# Designing an antibody against Archease

The target is Archease from an Elusimicrobiota bacterium, possibly a single domain of it: MKRFEVVEHTADVGILVYGKNLPELFENAPFGMFSILVEDLLEKVKPLEKIEIQVDGVDFESLLVNFLNELVFLFSARKMLFVDFKVLSLEKYFVKAEVFGEKIDPTRHKLNFEIKSATYHNLKIEKVDDTWRCQIIFDV

The starting binder is an antibody Fv: VH: QVQLVESGGGLIQPGGSLRLSCAASGFKVSKLGMSWVRQAPGKGLEWVSVITILSTIHYADSVKGRFTISRDNSKNTLYLQMNSLRAEDTAVYYCARGKFGQSGLAYWGQGTLVTVSS VL: QSALTQPPSASGSPGQSVTISCTGTSSNIGNYDYVSWYQQHPGKAPKLMIYEVSNRPSGVPDRFSGSKSGNTASLTVSGLQAEDEADYYCSSEIGNVGAYVFGGGTKLTVL

Folding the sequences together gives this model.
Amino acid sequence: MKRFEVVEHTADVGILVYGKNLPELFENAPFGMFSILVEDLLEKVKPLEKIEIQVDGVDFESLLVNFLNELVFLFSARKMLFVDFKVLSLEKYFVKAEVFGEKIDPTRHKLNFEIKSATYHNLKIEKVDDTWRCQIIFDV
Amino acid sequence: QVQLVESGGGLIQPGGSLRLSCAASGFKVSKLGMSWVRQAPGKGLEWVSVITILSTIHYADSVKGRFTISRDNSKNTLYLQMNSLRAEDTAVYYCARGKFGQSGLAYWGQGTLVTVSS
Amino acid sequence: QSALTQPPSASGSPGQSVTISCTGTSSNIGNYDYVSWYQQHPGKAPKLMIYEVSNRPSGVPDRFSGSKSGNTASLTVSGLQAEDEADYYCSSEIGNVGAYVFGGGTKLTVL
């Protein structure tokens, strides 16, 4: 099963994320986000450092947005890229995850754009034919 | 604020070539997907091509292999190179873009006329 | 042949409502919510009236409304006014790839 697809509109870029369950959806969402941010993510970004993430929300949609935007903060403020994502627990409405990556190295990492935030635009987490999915549009 | 100005239209013989330009202001062409849409005289709108934020390119079947969309980020300009022109390519050509958070083409230029005739 | 089918004309009297249909497939209308509607007066560039099936950009009167059922989208213009006389086009993005398709257009006449 595909982890995500790229979604492109005239003024927007985003991802359509898939998972067989909600924890997998929460792992695949940041994978998709960094995959469009960095060329050749799996080849160029090494899982050298581990960071633990804990966030909450008021529903699963806000939880996902908060989780992604914590990673956007680490990218923008701490200059980190991430390539591997492990959800340790996911509850209503709390996530604990480990994320793995490294500091941006301009000699190896080529960025397509800067992400300002993950947004709520048309965001709905839904189950279709035993597969969880959601679309996430980024502010770039 | 946002402004799109097309140029480069004119009269050309069948088989000829033209390059259309769309000068942009109020935004950077590298930060958004950009489209060309055409309208033959007295006819409807026909989407021609898009270049996305990720520089993915799509063409309408009617122009594949003959037209090339590109952009020059240093000049903030979108181009449409039109080769092997045919009479049915006669149209007003618009450049257009969307607005963040909206599907659809929120901003349009005033168009430039291309006439392909012997 | 347009990938989206619209009636070639529609008409109504001032104050009445008119609905214009736009029929496509699951790949351009049914499975996605990327339908837009454009108004075009003679000699002018198109103006976006409805995006994402039913949303109005700022400055578009609320008498313009959009909806969709299955593979058919609809534009309803209520309280018709003389200035509503124009050509109307539907469009949709094809899947999630940024390509577009337009309907053939509908000439709306205000009687």

The site centers on the target's stretch from Val6 to Val13, where a strand runs into a loop through Glu8, His9, Thr10, Ala11 and Asp12. Nearby lie Asn112, Phe113, His121 and the segment from Gln135 to Asp139.

Binder residues are marked HC (heavy chain) or LC (light chain), numbered sequentially along each chain, and unmarked residues belong to the target. Every structure and outcome here is computed, and none is measured. Each mutant is built on the working design, the best so far, and compared with it.

## The heavy chain along the target loop

Problem: Do you think HC L32F+F100K+L105W pushes affinity up or down?

Solution: Up, in the prediction, and this becomes the working design. In CDR-H1, HC Phe32 keeps the leucine's contact with Ala11, while in CDR-H3, HC Trp105 stays against Thr10. HC Phe100 lay against Asp12, Phe138 and Asp139, whereas the lysine rests on Ala11 and hydrogen-bonds to its backbone.

The backbones of HC Gln102 and HC Gly104 gain hydrogen bonds to Thr10, though LC Gly98 and LC Tyr100 lose theirs to Glu8 and Thr10, respectively. A positive charge plausibly suits this acidic neighborhood, but no single mutation can take the credit.

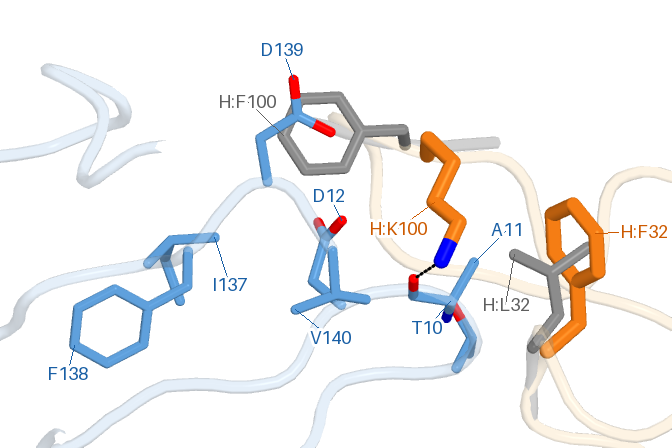
HC F100K and L32F are shown near Ala11, Asp12, Phe138 and Asp139, with old side chains gray, new ones orange and target residues blue. Each close-up shows one of several predicted models, with close polar atoms joined by dashes; only those that persist from model to model count as bonds in the text.

Problem: Would HC T56S bind less well than the working design?

Solution: No, it is predicted to bind about as well, and we keep threonine. HC Thr56 in CDR-H2 hydrogen-bonds to Glu8, which serine only grazes. That bond apparently contributes little.

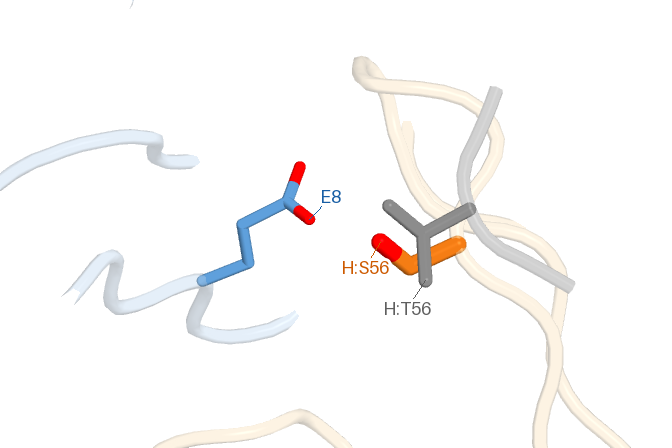
HC T56S is shown beside Glu8.

Problem: How does HC L54V alter the interaction?

Solution: The predicted interaction is greatly diminished, so leucine stays. HC Leu54 in CDR-H2 nestles among Glu8, Val13, Asn112 and Phe113, with a backbone hydrogen bond to Glu8. The mutant cannot be placed reliably, but shorter, beta-branched valine probably fails to fill this partly hydrophobic spot.

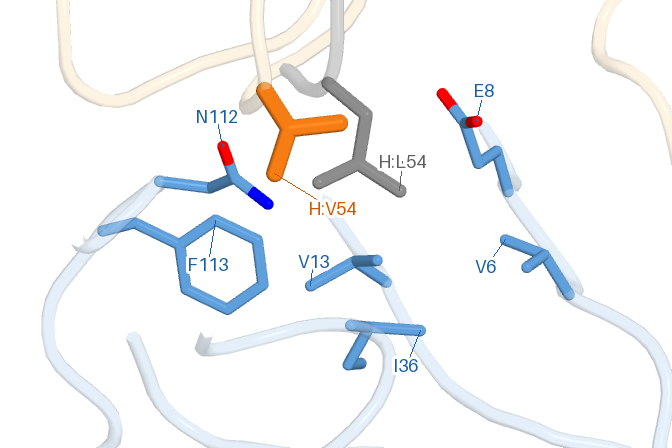
HC L54V is shown with Glu8, Val13, Asn112 and Phe113.

Problem: Which way does HC K99F move affinity?

Solution: Far down, by prediction, and it is dropped. HC Lys99 in CDR-H3 only brushes Thr10 and Ala11, and the mutant has no trustworthy pose. Such light contact doesn't explain the loss, though a bulky ring might disturb the loop's shape.

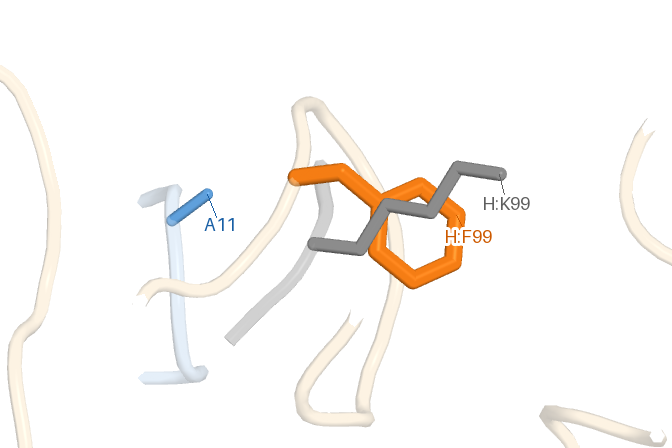
HC K99F is shown near Ala11.

## Around His9 and the adjoining strand

Problem: Would HC G104A + LC Y34S+E93V bind less well?

Solution: Yes, binding is expected to weaken, and none of these mutations is kept. HC Gly104 offers a backbone hydrogen bond to Thr10. LC Tyr34 (CDR-L1) and LC Glu93 (CDR-L3) both touch and hydrogen-bond to His9, and the tyrosine also bonds to Gln135.

The mutant's pose is uncertain. Serine is much shorter than tyrosine and valine's side chain cannot hydrogen-bond, so the hold on His9 may suffer, but the blame cannot be divided.

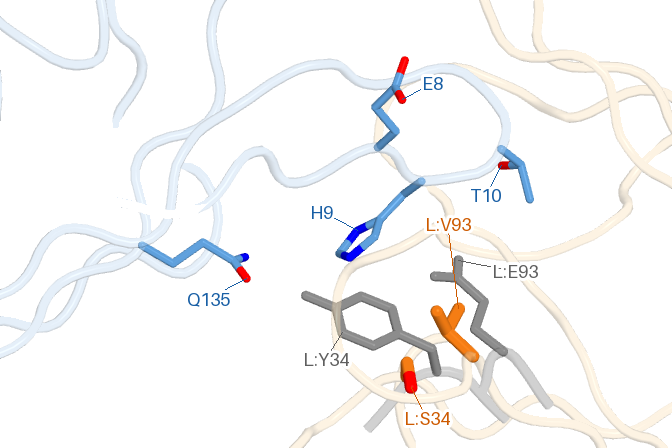
LC Y34S and E93V are shown with Glu8, His9, Thr10 and Gln135.

Problem: What does LC G98Y do to the interaction?

Solution: It diminishes the modelled interaction, so glycine stays. LC Gly98 in CDR-L3 hardly meets Glu8, while tyrosine lies along Val6, Val7 and Glu8 and hydrogen-bonds to their backbone. However, HC Thr56 loses its bond to Glu8, and LC Tyr100 loses one to the Thr10 backbone. The ring may win its contacts by unsettling the surrounding fit.

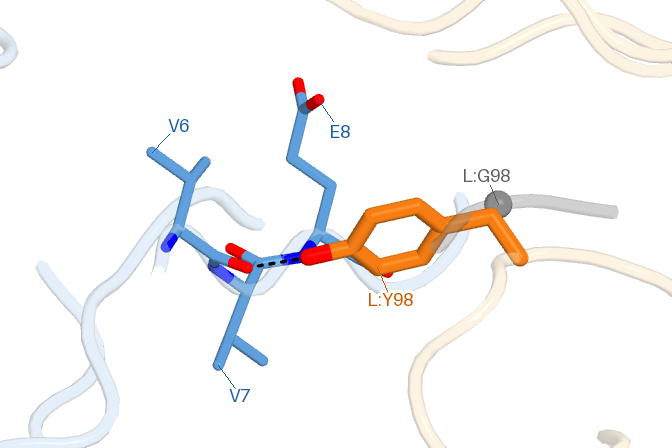
LC G98Y is shown along Val6, Val7 and Glu8.

## The acidic patch and the light-chain rim

Problem: In your view, does HC G101R raise or lower affinity?

Solution: It raises predicted affinity and joins the working design. HC Gly101 in CDR-H3 offers only a backbone hydrogen bond to Asp12. Arginine keeps it, forms salt bridges with Asp12 and Asp139, and leans against His121. A long, positive side chain suits these carboxylates, which likely outweighs the lost bond between HC Gln102 and Thr10.

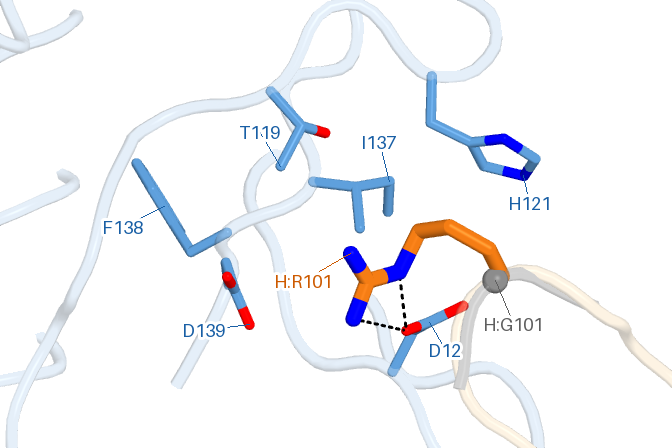
HC G101R is shown with Asp12, His121 and Asp139.

Problem: Would LC G95L weaken binding?

Solution: Yes, according to the prediction, and it is set aside. LC Gly95 in CDR-L3 has no lasting target contact. Leucine reaches His9, and HC Gln102 regains its bond to Thr10. But neighboring LC Asn96 loses contact with Val7 and His9, along with its backbone pairing with Glu8. Glycine may allow the loop shape that this pairing needs.

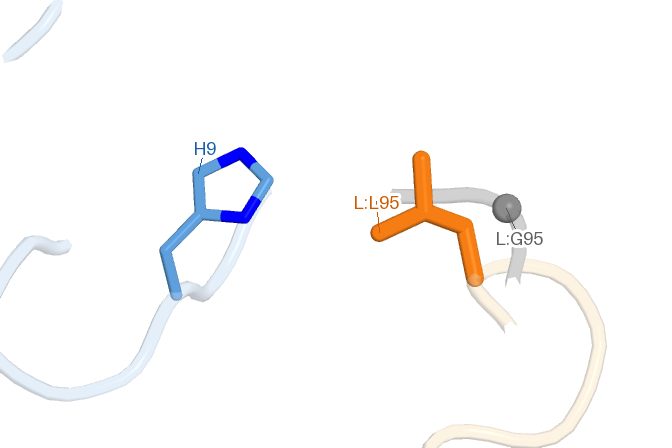
LC G95L is shown beside His9.

Problem: How does LC E52P affect the interaction?

Solution: The computed interaction is essentially unaltered, so the working design stands. LC Glu52 in CDR-L2 hydrogen-bonds to Asn122, while proline makes no persistent contact. HC Gln102 recovers its bond to Thr10, but LC Tyr34 loses its bonds to His9 and Gln135. LC Asn96 also leaves His9, and HC Lys31 approaches the like-charged Lys116. Gains and losses may roughly cancel.

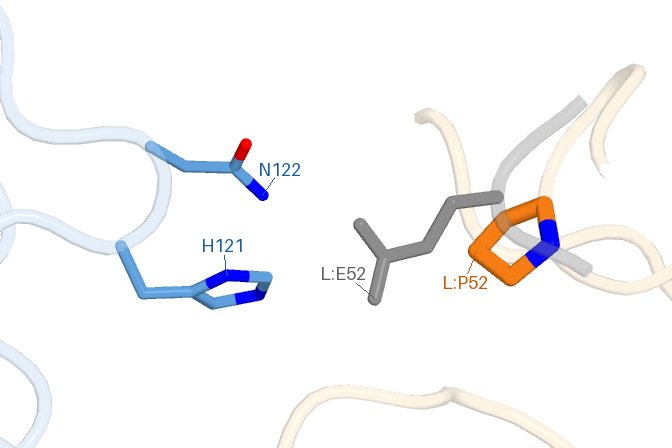
LC E52P is shown near His121 and Asn122.

Problem: Does LC E52S send affinity up or down?

Solution: Up, as modelled, and serine enters the working design. Like proline, it gives up the bond to Asn122, with the same shifts at HC Gln102, HC Lys31 and LC Asn96. This time, though, LC Tyr34 is not seen to lose bonds. Direct contacts don't explain the gain, but a small polar residue may accommodate its neighbors better than glutamate or rigid proline.

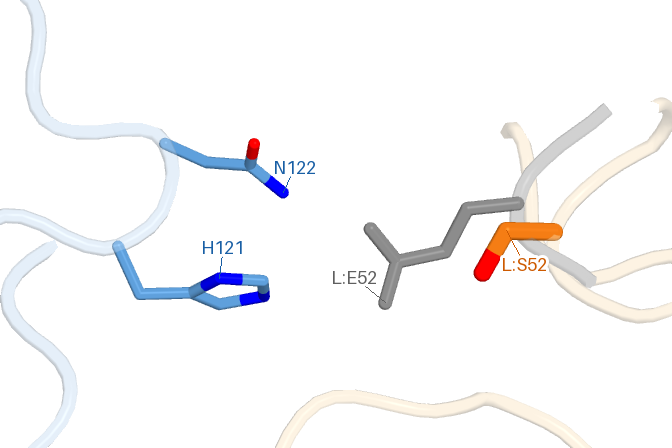
LC E52S is shown near His121 and Asn122.

## The CDR3 loops at His9 and Thr10

Problem: Would LC E93Y bind less well than the working design?

Solution: Yes, far less well in the prediction, and it is not adopted. LC Glu93 touches His9 and hydrogen-bonds to it. Tyrosine still touches His9 but bonds to the Thr10 backbone instead, and LC Tyr100 no longer rests against Thr10. New contacts from LC Asn31 to Arg133 and LC Asn96 to Glu5 don't compensate. A carboxylate seems the better partner for the histidine.

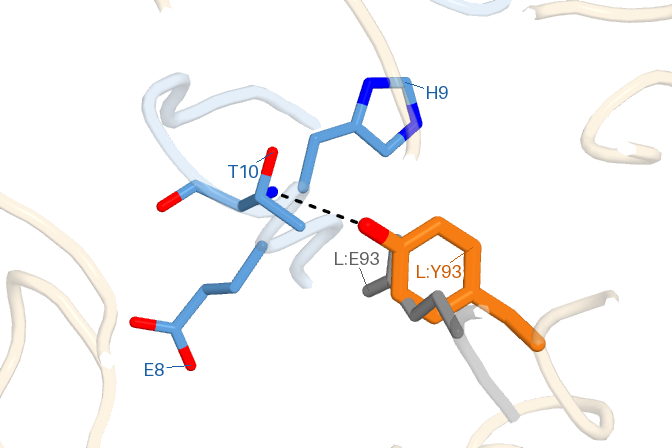
LC E93Y is shown with Glu8, His9 and Thr10.

Problem: With LC Ser52 in place, how does LC G95L alter the interaction?

Solution: The predicted interaction is diminished again, and glycine remains. Where glycine has no regular contact, leucine merely skims His9. LC Asn96 once more loses Val7 and its backbone pairing with Glu8, and LC Tyr100 loses its bond to the Thr10 backbone. The repeat strengthens the inference that glycine helps position this loop.

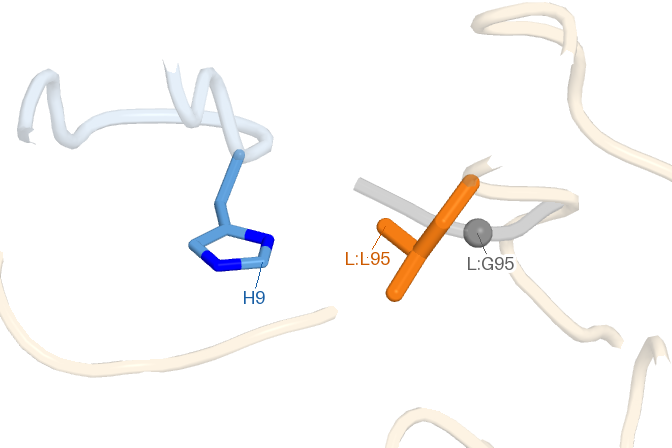
LC G95L is shown next to His9.

Problem: Would you expect HC S103P to push affinity up or down?

Solution: Down, the calculation suggests, so serine stays. HC Ser103 in CDR-H3 lightly touches Thr10, whereas proline sits against His9. HC Leu54 gains a backbone bond to Glu8, HC Arg101 bonds to the Phe138 backbone, and LC Asn96 returns to His9. Yet HC Gln102 loses its bond to Thr10 and HC Ile53 leaves Asp12. Proline's constrained backbone may fit this loop poorly.

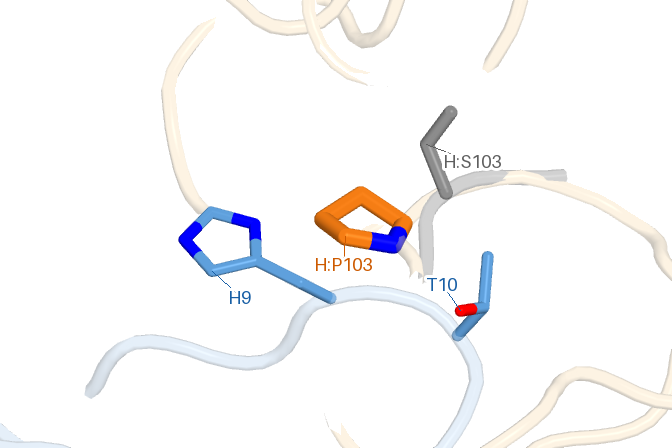
HC S103P is shown with His9 and Thr10.

Problem: Would HC G104N bind less well?

Solution: Yes, predicted binding is weaker, and we keep glycine. Both residues make the backbone hydrogen bond to Thr10, so contacts don't account for the difference. CDR-H3 may need glycine's small size or flexibility here.

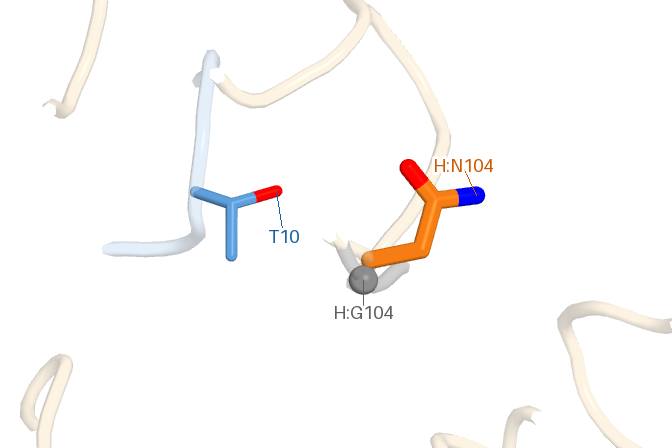
HC G104N is shown beside Thr10.

Problem: How does HC M34I + LC S52E+E93Y change the interaction?

Solution: The modelled interaction is diminished, and the working design stands. Neither methionine nor isoleucine at HC 34, in CDR-H1, makes sustained target contact. LC Glu52 restores the bond to Asn122. LC Tyr93 lies against Glu8 and His9, trading glutamate's bond to His9 for one to the Glu8 backbone.

Among other shifts, HC Lys100 loses its bond to Ala11 and HC Ile53 moves from Asp12 to Val13. The result fits the earlier preferences for LC Ser52 and LC Glu93, but says little about HC M34I alone.

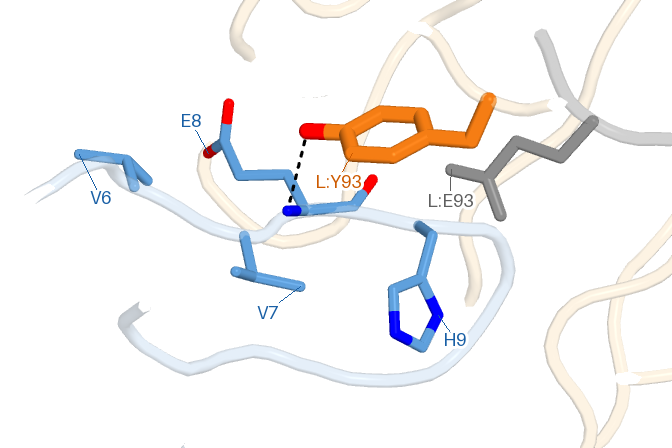
LC E93Y is shown with Val6, Val7, Glu8 and His9.

## What the target wants

The best design carries HC L32F+F100K+G101R+L105W and LC E52S. It is predicted to bind far better than the start, with moderate confidence in the modelled interface.

Its sequence is: VH: QVQLVESGGGLIQPGGSLRLSCAASGFKVSKFGMSWVRQAPGKGLEWVSVITILSTIHYADSVKGRFTISRDNSKNTLYLQMNSLRAEDTAVYYCARGKKRQSGWAYWGQGTLVTVSS VL: QSALTQPPSASGSPGQSVTISCTGTSSNIGNYDYVSWYQQHPGKAPKLMIYSVSNRPSGVPDRFSGSKSGNTASLTVSGLQAEDEADYYCSSEIGNVGAYVFGGGTKLTVL

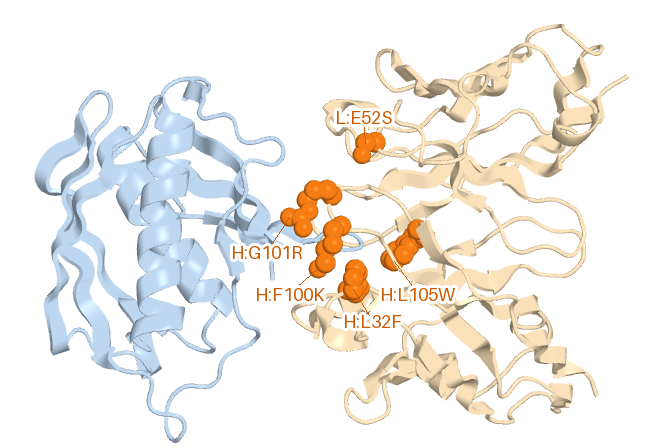
The whole final complex is shown with the target pale blue, the binder pale orange and side chains that differ from the start as orange spheres.

The predictions favor a close fit from Glu8 to Val13. That means leucine at HC 54 against Val13 and Phe113, glutamate at LC 93 for His9, and arginine at HC 101 for Asp12 and Asp139. HC Phe32, Lys100 and Trp105 cover Ala11 and Thr10, though they are supported only as a set. At the rim, LC 52 does best with serine, while HC 56 accepts serine or threonine.

They also favor preserving the backbone hydrogen bonds from CDR-H3 to Thr10 and from LC Asn96 to Glu8. Keep glycine at HC 104, LC 95 and LC 98, and avoid valine at HC 54, phenylalanine at HC 99, proline at HC 103 and tyrosine at LC 93. In these models, a side chain that adds contacts can still lose out when its neighbors give up theirs.